Interviewer: Which surface of the target does the binder cover?

Designer: A mostly helical face of bacteriohemerythrin from Ferrovum, where hydrophobic side chains lie among polar and charged ones. The binder is a nanobody. Every structure and binding outcome here is computed, and none comes from measurement.

Interviewer: The target sequence is: MYIHWDKSYEIGNPLIDTEHRLLIMLFRKLDVAIKSAEPEATIMRILLEVKKFADFHFTSEENLMHEVGYPDTAAHEEIHSALLAQLEVMIGRVSKKREMPDDLLYFLNEWILQHIAQEDQKIADFARFSEHRPIGEFTYPEYI

The starting nanobody is: EVQLVESGGGLVQAGGSLRLSCVASGITLRKNLLAWYRQPPGNERDWVATILLTLTRYADSVKGRFTVSRDNAKNTLYLQMNSLEPEDTATYYCWDFNTDIWGQGTLVTVSS

In silico complex, binder last:
């Protein structure tokens, strides 16, 4: 599986777009570690990193949804919880050798990345048509 | 004991419809990632459709013709198959990702 940045992951909210880029970088870090046959302990540390950042990212999206009054917030929060639960199940199976790490990469691509590409844009579209501007919409200043 | 039991397979003419059922016992399906796979005769098992809560995904070969759904009260996963083609002939399996349990399969034969 080939994991790379795609412009469909860019929704126009600078904070969320930055988080999407970091998530993709973590997925690629995992992919490289698997393809390089890194020790299981290394792969498991990267998987923990992926899980913690996915959880953080979903929290950021939920905060955005609440801020703009997104009408499907509760249903979306349940989807995020389910995706994190499935990720935890898959990580457990990889650690017990009941699942191949490639199946985890497939899950990340098909469920987390596709969720981002398809659903996060809807939140951004709703926010743009409202008169409210989310806190993270502006690019953070660079230190000069 | 966790079990998945498929039913609803059979012989159908091309262009026809079938609905497959997968009844679960020993687990609650509502929040699980669930899938349909199929194994054509002499071939490997191919992914067909997946459902997680309200999210659904389909293989390109079945998009627009097949619909996956779940009845939480009956703890049952469904696959509605419309506009069937001879290439849809296979043994169809349901799979629960969370438990890694497969059903026994149900045979669908589509005649031209």

How do they meet?

Designer: Numbering runs sequentially along each chain, with no antibody scheme. The nanobody's CDR1 and CDR2 loops cover the target's Trp111 and a helical stretch from Glu78 to Gln86. CDR3 continues along that helix to Arg93. Each candidate is compared with the baseline, the best design so far.

Interviewer: What's the likely effect of Phe97Tyr, in CDR3?

Designer: Likely a gain in binding. Phenylalanine rests against the target's Gln86, Val89, Met90 and Arg93, with a backbone hydrogen bond to Arg93. Tyrosine keeps all of this except Val89 and reaches the target's Glu99, forming a hydrogen bond that may explain the gain. The binder's Leu55 also picks up the target's Leu83. This candidate becomes the baseline.

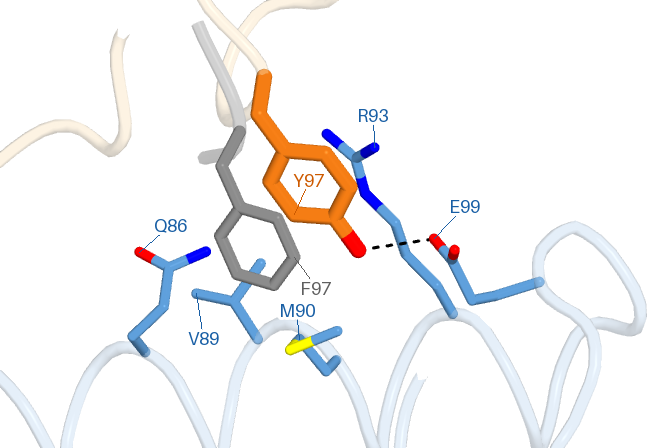
Phe97Tyr near target Gln86, Val89, Met90, Arg93 and Glu99, with the old side chain gray, the new one orange and target residues blue. In every panel, a dashed line is a polar contact in that particular model; the description keeps to bonds found in a majority of the models.

Interviewer: Is Leu53Val, in CDR2, a better binder, a worse one or equivalent?

Designer: Equivalent, by prediction. Leucine touches the target's Glu78 and Ala82, while the shorter valine touches Glu78 and Ile79. Trading one hydrophobic neighbor for another seems to come out even, so leucine stays.

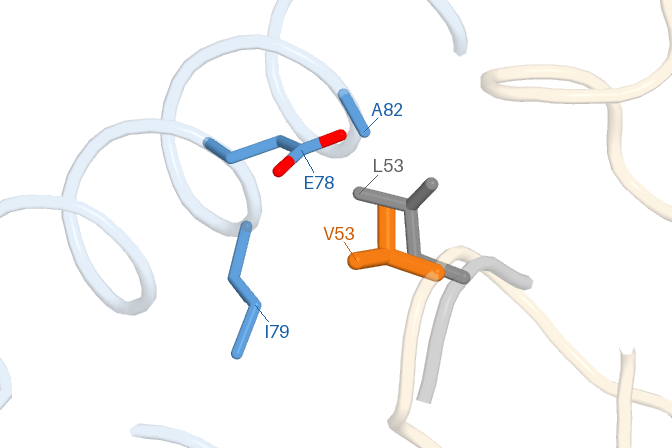
Leu53Val beside target Glu78, Ile79 and Ala82.

Interviewer: Does Thr50Ser, also in CDR2, strengthen or weaken the complex?

Designer: It's predicted to strengthen it. Both residues sit against the target's Trp111, so the contacts don't reveal why. Serine keeps the hydroxyl and drops a methyl group, which might ease the fit beside that bulky ring. Ser50 joins Tyr97 in the baseline.

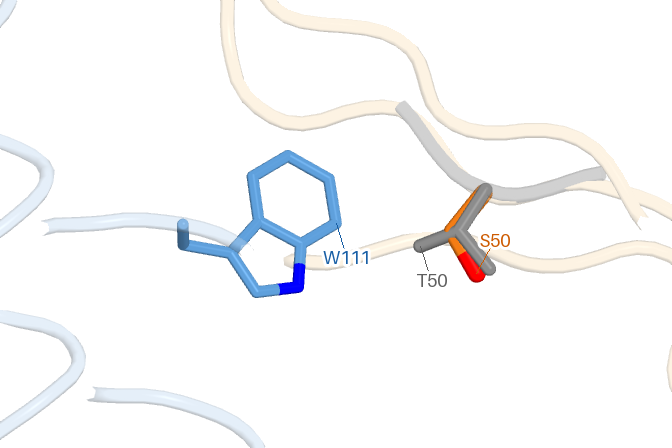
Thr50Ser beside target Trp111.

Interviewer: Is the reversal Tyr97Phe a gain-of-affinity mutation?

Designer: No, it reduces predicted affinity. Phenylalanine recovers the target's Val89 but, lacking a hydroxyl, gives up Glu99. The binder's Arg57 also loses a hydrogen bond to the backbone of the target's Glu110. Tyrosine's advantage holds with Ser50 present, and we keep it.

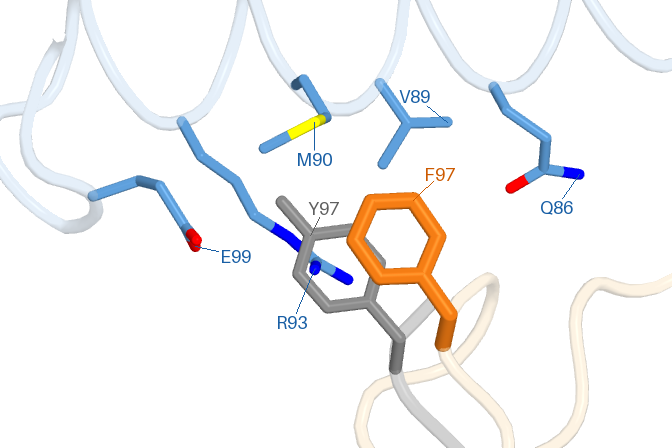
Tyr97Phe near target Gln86, Val89, Met90, Arg93 and Glu99.

Interviewer: What does Leu33Asn, in CDR1, do to binding?

Designer: Decline, in the model. Leucine spans the target's Gln86 and Trp111, whereas the polar asparagine touches only Gln86. The binder's Asn98 loses its hydrogen bond to Gln86 too. Giving up hydrophobic cover of the tryptophan is a plausible cause, and leucine remains.

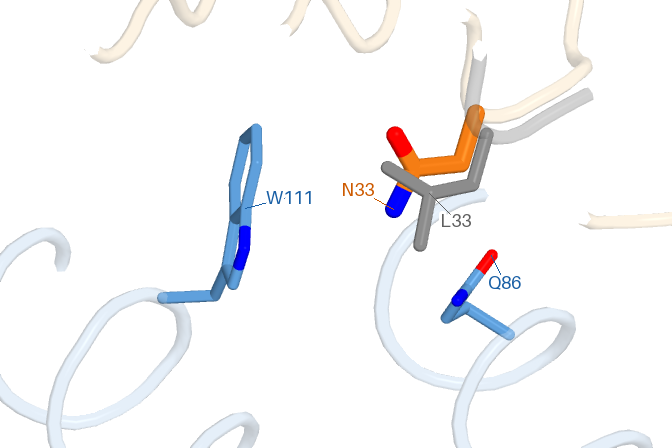
Leu33Asn beside target Gln86 and Trp111.

Interviewer: Does Asp100Asn, in CDR3, bring stronger binding than the baseline?

Designer: No, predicted binding roughly matches it. Aspartate only grazes the target's Arg93, and asparagine makes no lasting contact. The charge apparently contributes little from where aspartate holds it. The baseline stands.

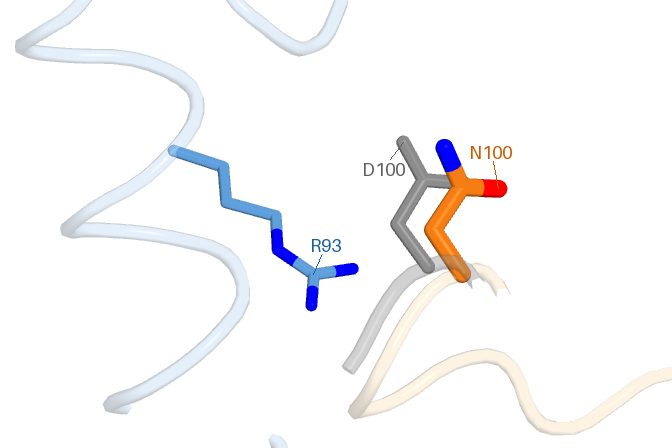
Asp100Asn near target Arg93.

Interviewer: What would you expect from Leu52Asn, in CDR2?

Designer: Likely a large loss in binding. Leucine nestles among the target's Ala82, Leu83, Gln86 and Trp111. With asparagine, the nanobody can't be placed with confidence, so I can't describe new contacts. I infer that this largely hydrophobic patch is a poor home for an amide that would have to shed its water. Leucine stays.

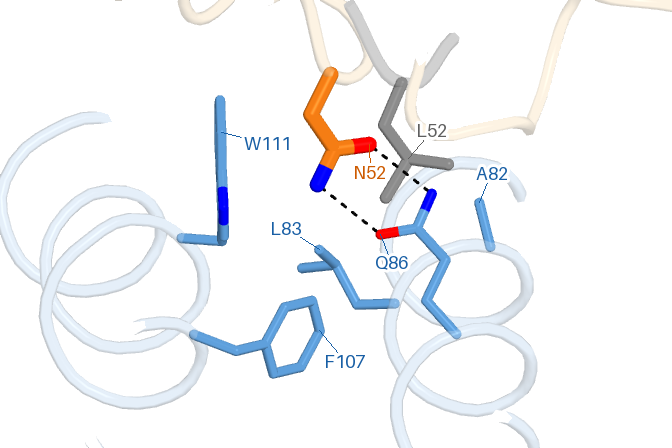
Leu52Asn among target Ala82, Leu83, Gln86, Phe107 and Trp111.

Interviewer: How does Asp100Glu rate: better, worse or equivalent?

Designer: A better binder, as modelled. Where aspartate merely brushes the target's Arg93, glutamate lies against it and forms salt bridges with both Arg93 and the target's Arg98. The charge is the same, but an extra methylene seems to carry it within reach of the arginines. The baseline now holds Ser50, Tyr97 and Glu100.

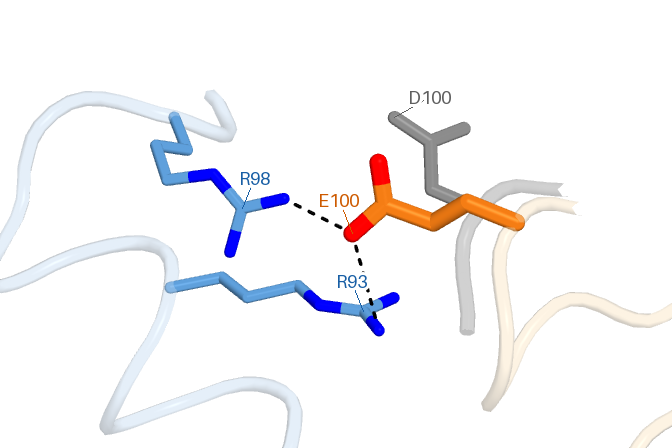
Asp100Glu near target Arg93 and Arg98.

Interviewer: Is the complex stronger or weaker with Tyr97Met?

Designer: Much weaker, the prediction says. In this baseline, tyrosine contacts the target's Met90 and hydrogen-bonds to Arg93 and Glu99. Methionine touches Gln86 and Met90 and keeps the backbone bond to Arg93, but loses the side-chain hydrogen bonds and the packing against Arg93 and Glu99.

Elsewhere, the binder's Lys31 gains the target's Glu78 and its Leu33 gains Phe107, while its Leu55 loses Leu83. That shuffle doesn't appear to compensate for the missing ring and hydroxyl, so tyrosine is retained.

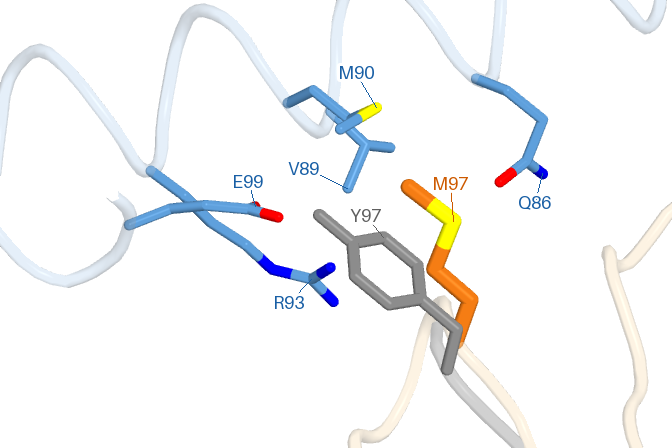
Tyr97Met near target Gln86, Val89, Met90, Arg93 and Glu99.

Interviewer: Does Asn98Leu, next along CDR3, raise affinity?

Designer: No, computed affinity is about unchanged. Asparagine's hydrogen bond to the target's Gln86 gives way to a hydrophobic contact with Val89, and the backbone bond to Arg93 survives. The binder's Leu52 loses touch with the target's Leu83. The gains and losses may simply cancel. We stay with asparagine.

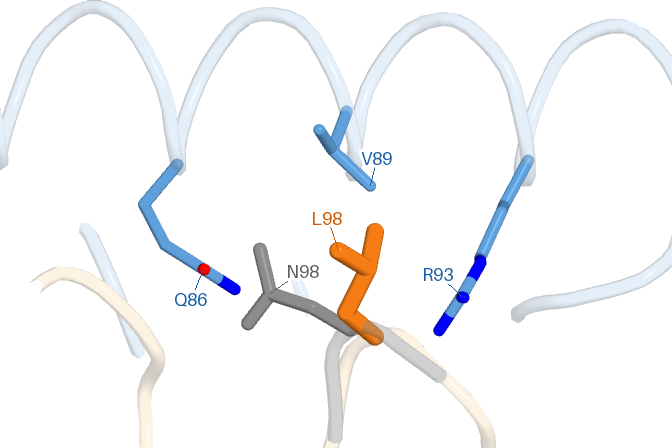
Asn98Leu near target Gln86, Val89 and Arg93.

Interviewer: Give me a verdict on the effect of Leu53Val on the present baseline.

Designer: None, as far as the prediction goes. Leucine here touches the target's Glu78, Ile79 and Ala82, and valine keeps Glu78 and Ile79. The Ala82 contact from this position looks dispensable, but valine offers no advantage and isn't adopted.

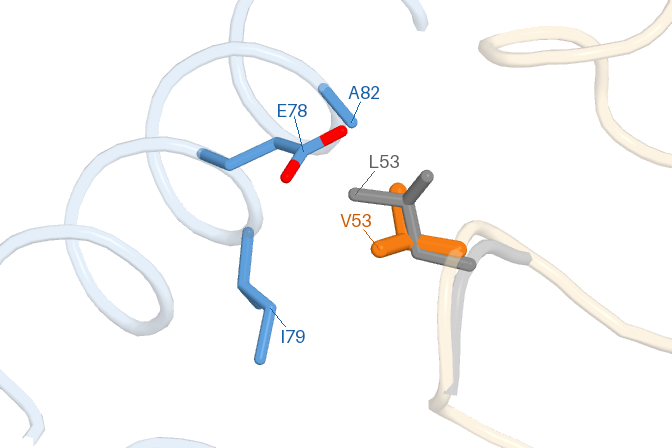
Leu53Val beside target Glu78, Ile79 and Ala82.

Interviewer: Does Arg57Gly, in CDR2, bind more strongly than the baseline?

Designer: No, modelled binding weakens. Arginine lies along the target's Glu110 and Trp111 and forms a salt bridge with Glu110. Glycine leaves only a faint contact with Trp111. Charge pairing and packing vanish together, so either could account for the loss. Arginine stays.

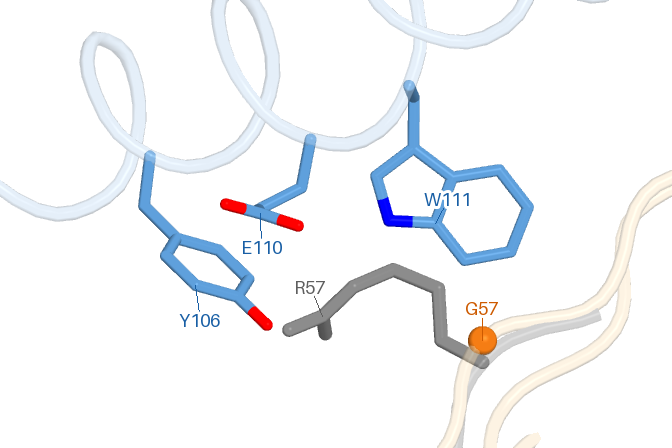
Arg57Gly near target Tyr106, Glu110 and Trp111.

Interviewer: What is Leu33Gln likely to do?

Designer: It's likely to cost binding. Glutamine is longer than asparagine, yet it only skims the target's Gln86 and Trp111, where leucine fits against both. That suggests extra length doesn't rescue an amide here. The baseline keeps leucine.

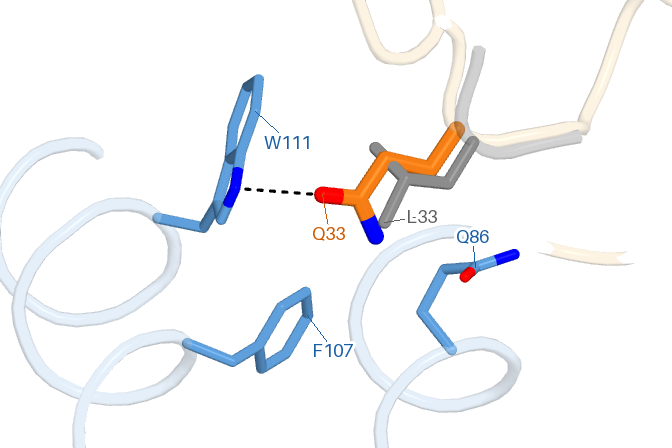
Leu33Gln near target Gln86, Phe107 and Trp111.

Interviewer: And Leu33Met: better binder, worse binder or equivalent?

Designer: It's predicted to be equivalent. Methionine preserves leucine's packing against the target's Gln86 and Trp111. It resembles glutamine in length but is nonpolar, which points to hydrophobic character mattering more than exact shape. With nothing gained, leucine stays.

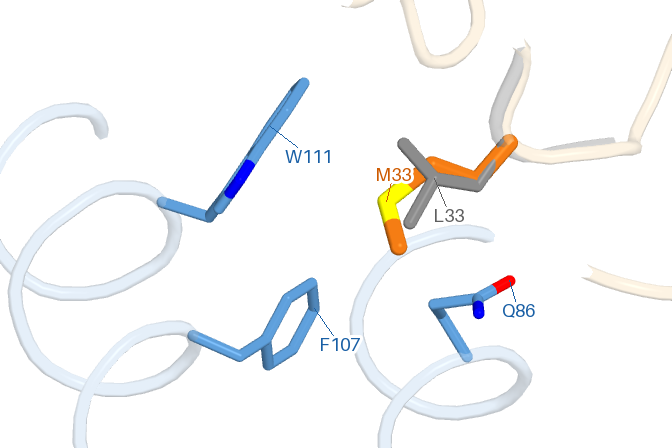
Leu33Met near target Gln86, Phe107 and Trp111.

Interviewer: With Glu100 in place, does Tyr97Phe strengthen or weaken the complex?

Designer: It weakens the modelled complex. Phenylalanine still lies against the target's Met90 and Arg93 and keeps the backbone bond, but the side-chain hydrogen bonds to Arg93 and Glu99 are gone, along with the Glu99 packing. The loss is milder than with methionine, suggesting that ring and hydroxyl each contribute. Tyrosine remains.

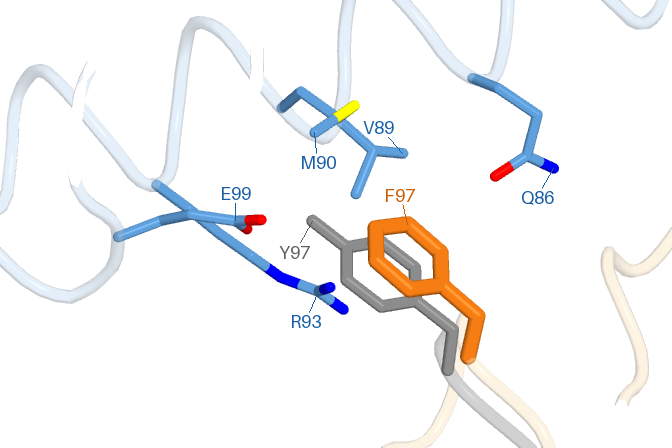
Tyr97Phe near target Gln86, Val89, Met90, Arg93 and Glu99.

Interviewer: Is Asn98Glu a gain in affinity?

Designer: No, it sharply reduces predicted affinity. The backbone bond to the target's Arg93 persists, but the hydrogen bond to Gln86 goes, and the binder's Leu52 also loses Gln86. Leucine at 98 gives up that hydrogen bond without penalty, so its loss alone is an unlikely explanation. Glutamate makes no replacement contact and may leave an unpaired charge at the interface. We keep asparagine.

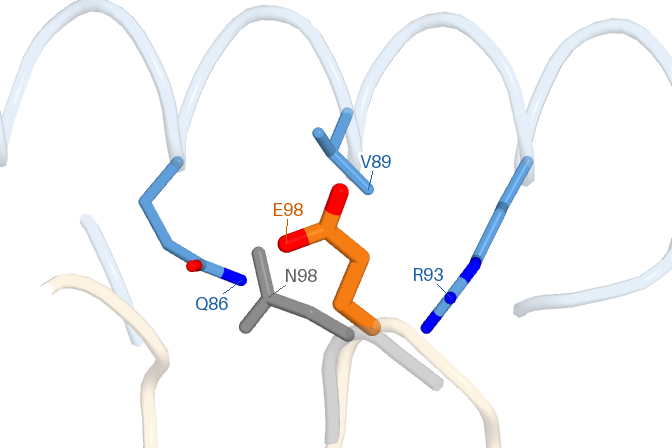
Asn98Glu near target Gln86, Val89 and Arg93.

Interviewer: How would you sum up Leu33Glu?

Designer: Decline, and a steep one in the prediction. Glutamate keeps leucine's contact with the target's Trp111 and even hydrogen-bonds to Gln86 and Trp111, while the binder's Leu52 loses the target's Ala82. Those bonds probably can't repay the cost of stripping water from a charge in a spot that suits leucine and methionine. It isn't carried forward.

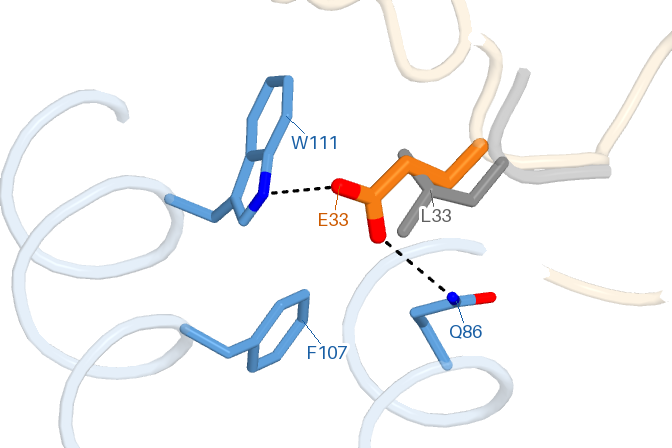
Leu33Glu near target Gln86, Phe107 and Trp111.

Interviewer: Which design comes out best overall?

Designer: The one carrying Thr50Ser/Phe97Tyr/Asp100Glu. Its predicted binding is far better than the starting nanobody's, though confidence in the modelled interface is only moderate.

Its sequence is: EVQLVESGGGLVQAGGSLRLSCVASGITLRKNLLAWYRQPPGNERDWVASILLTLTRYADSVKGRFTVSRDNAKNTLYLQMNSLEPEDTATYYCWDYNTEIWGQGTLVTVSS

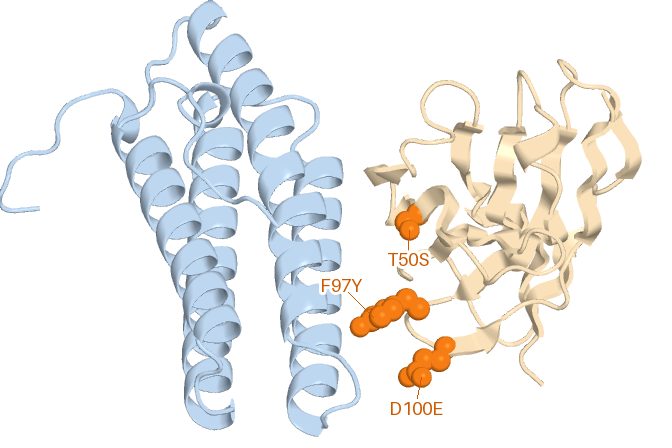
The whole final complex, with the target pale blue, the binder pale orange and side chains that differ from the start as orange spheres.

Interviewer: So what does this target want from a binder?

Designer: The predictions favor a hydrophobic center with well-placed polar partners around it. Over the target's Trp111 and Gln86, that means leucine at binder position 52 and leucine or methionine at 33. Serine is preferred to threonine at 50, while 53 accepts leucine or valine.

Around that center, they favor arginine at 57 facing the target's Glu110, tyrosine at 97 bonding to the target's Arg93 and Glu99, and glutamate at 100, long enough to reach the target's Arg93 and Arg98. Position 98 takes asparagine or leucine.

They argue against amides or glutamate at 33, asparagine at 52, glycine at 57, glutamate at 98, and giving up tyrosine's hydroxyl or ring at 97. On this surface, an added negative charge is predicted to pay where it meets a positive one, and new hydrogen bonds alone don't justify putting it in the hydrophobic center.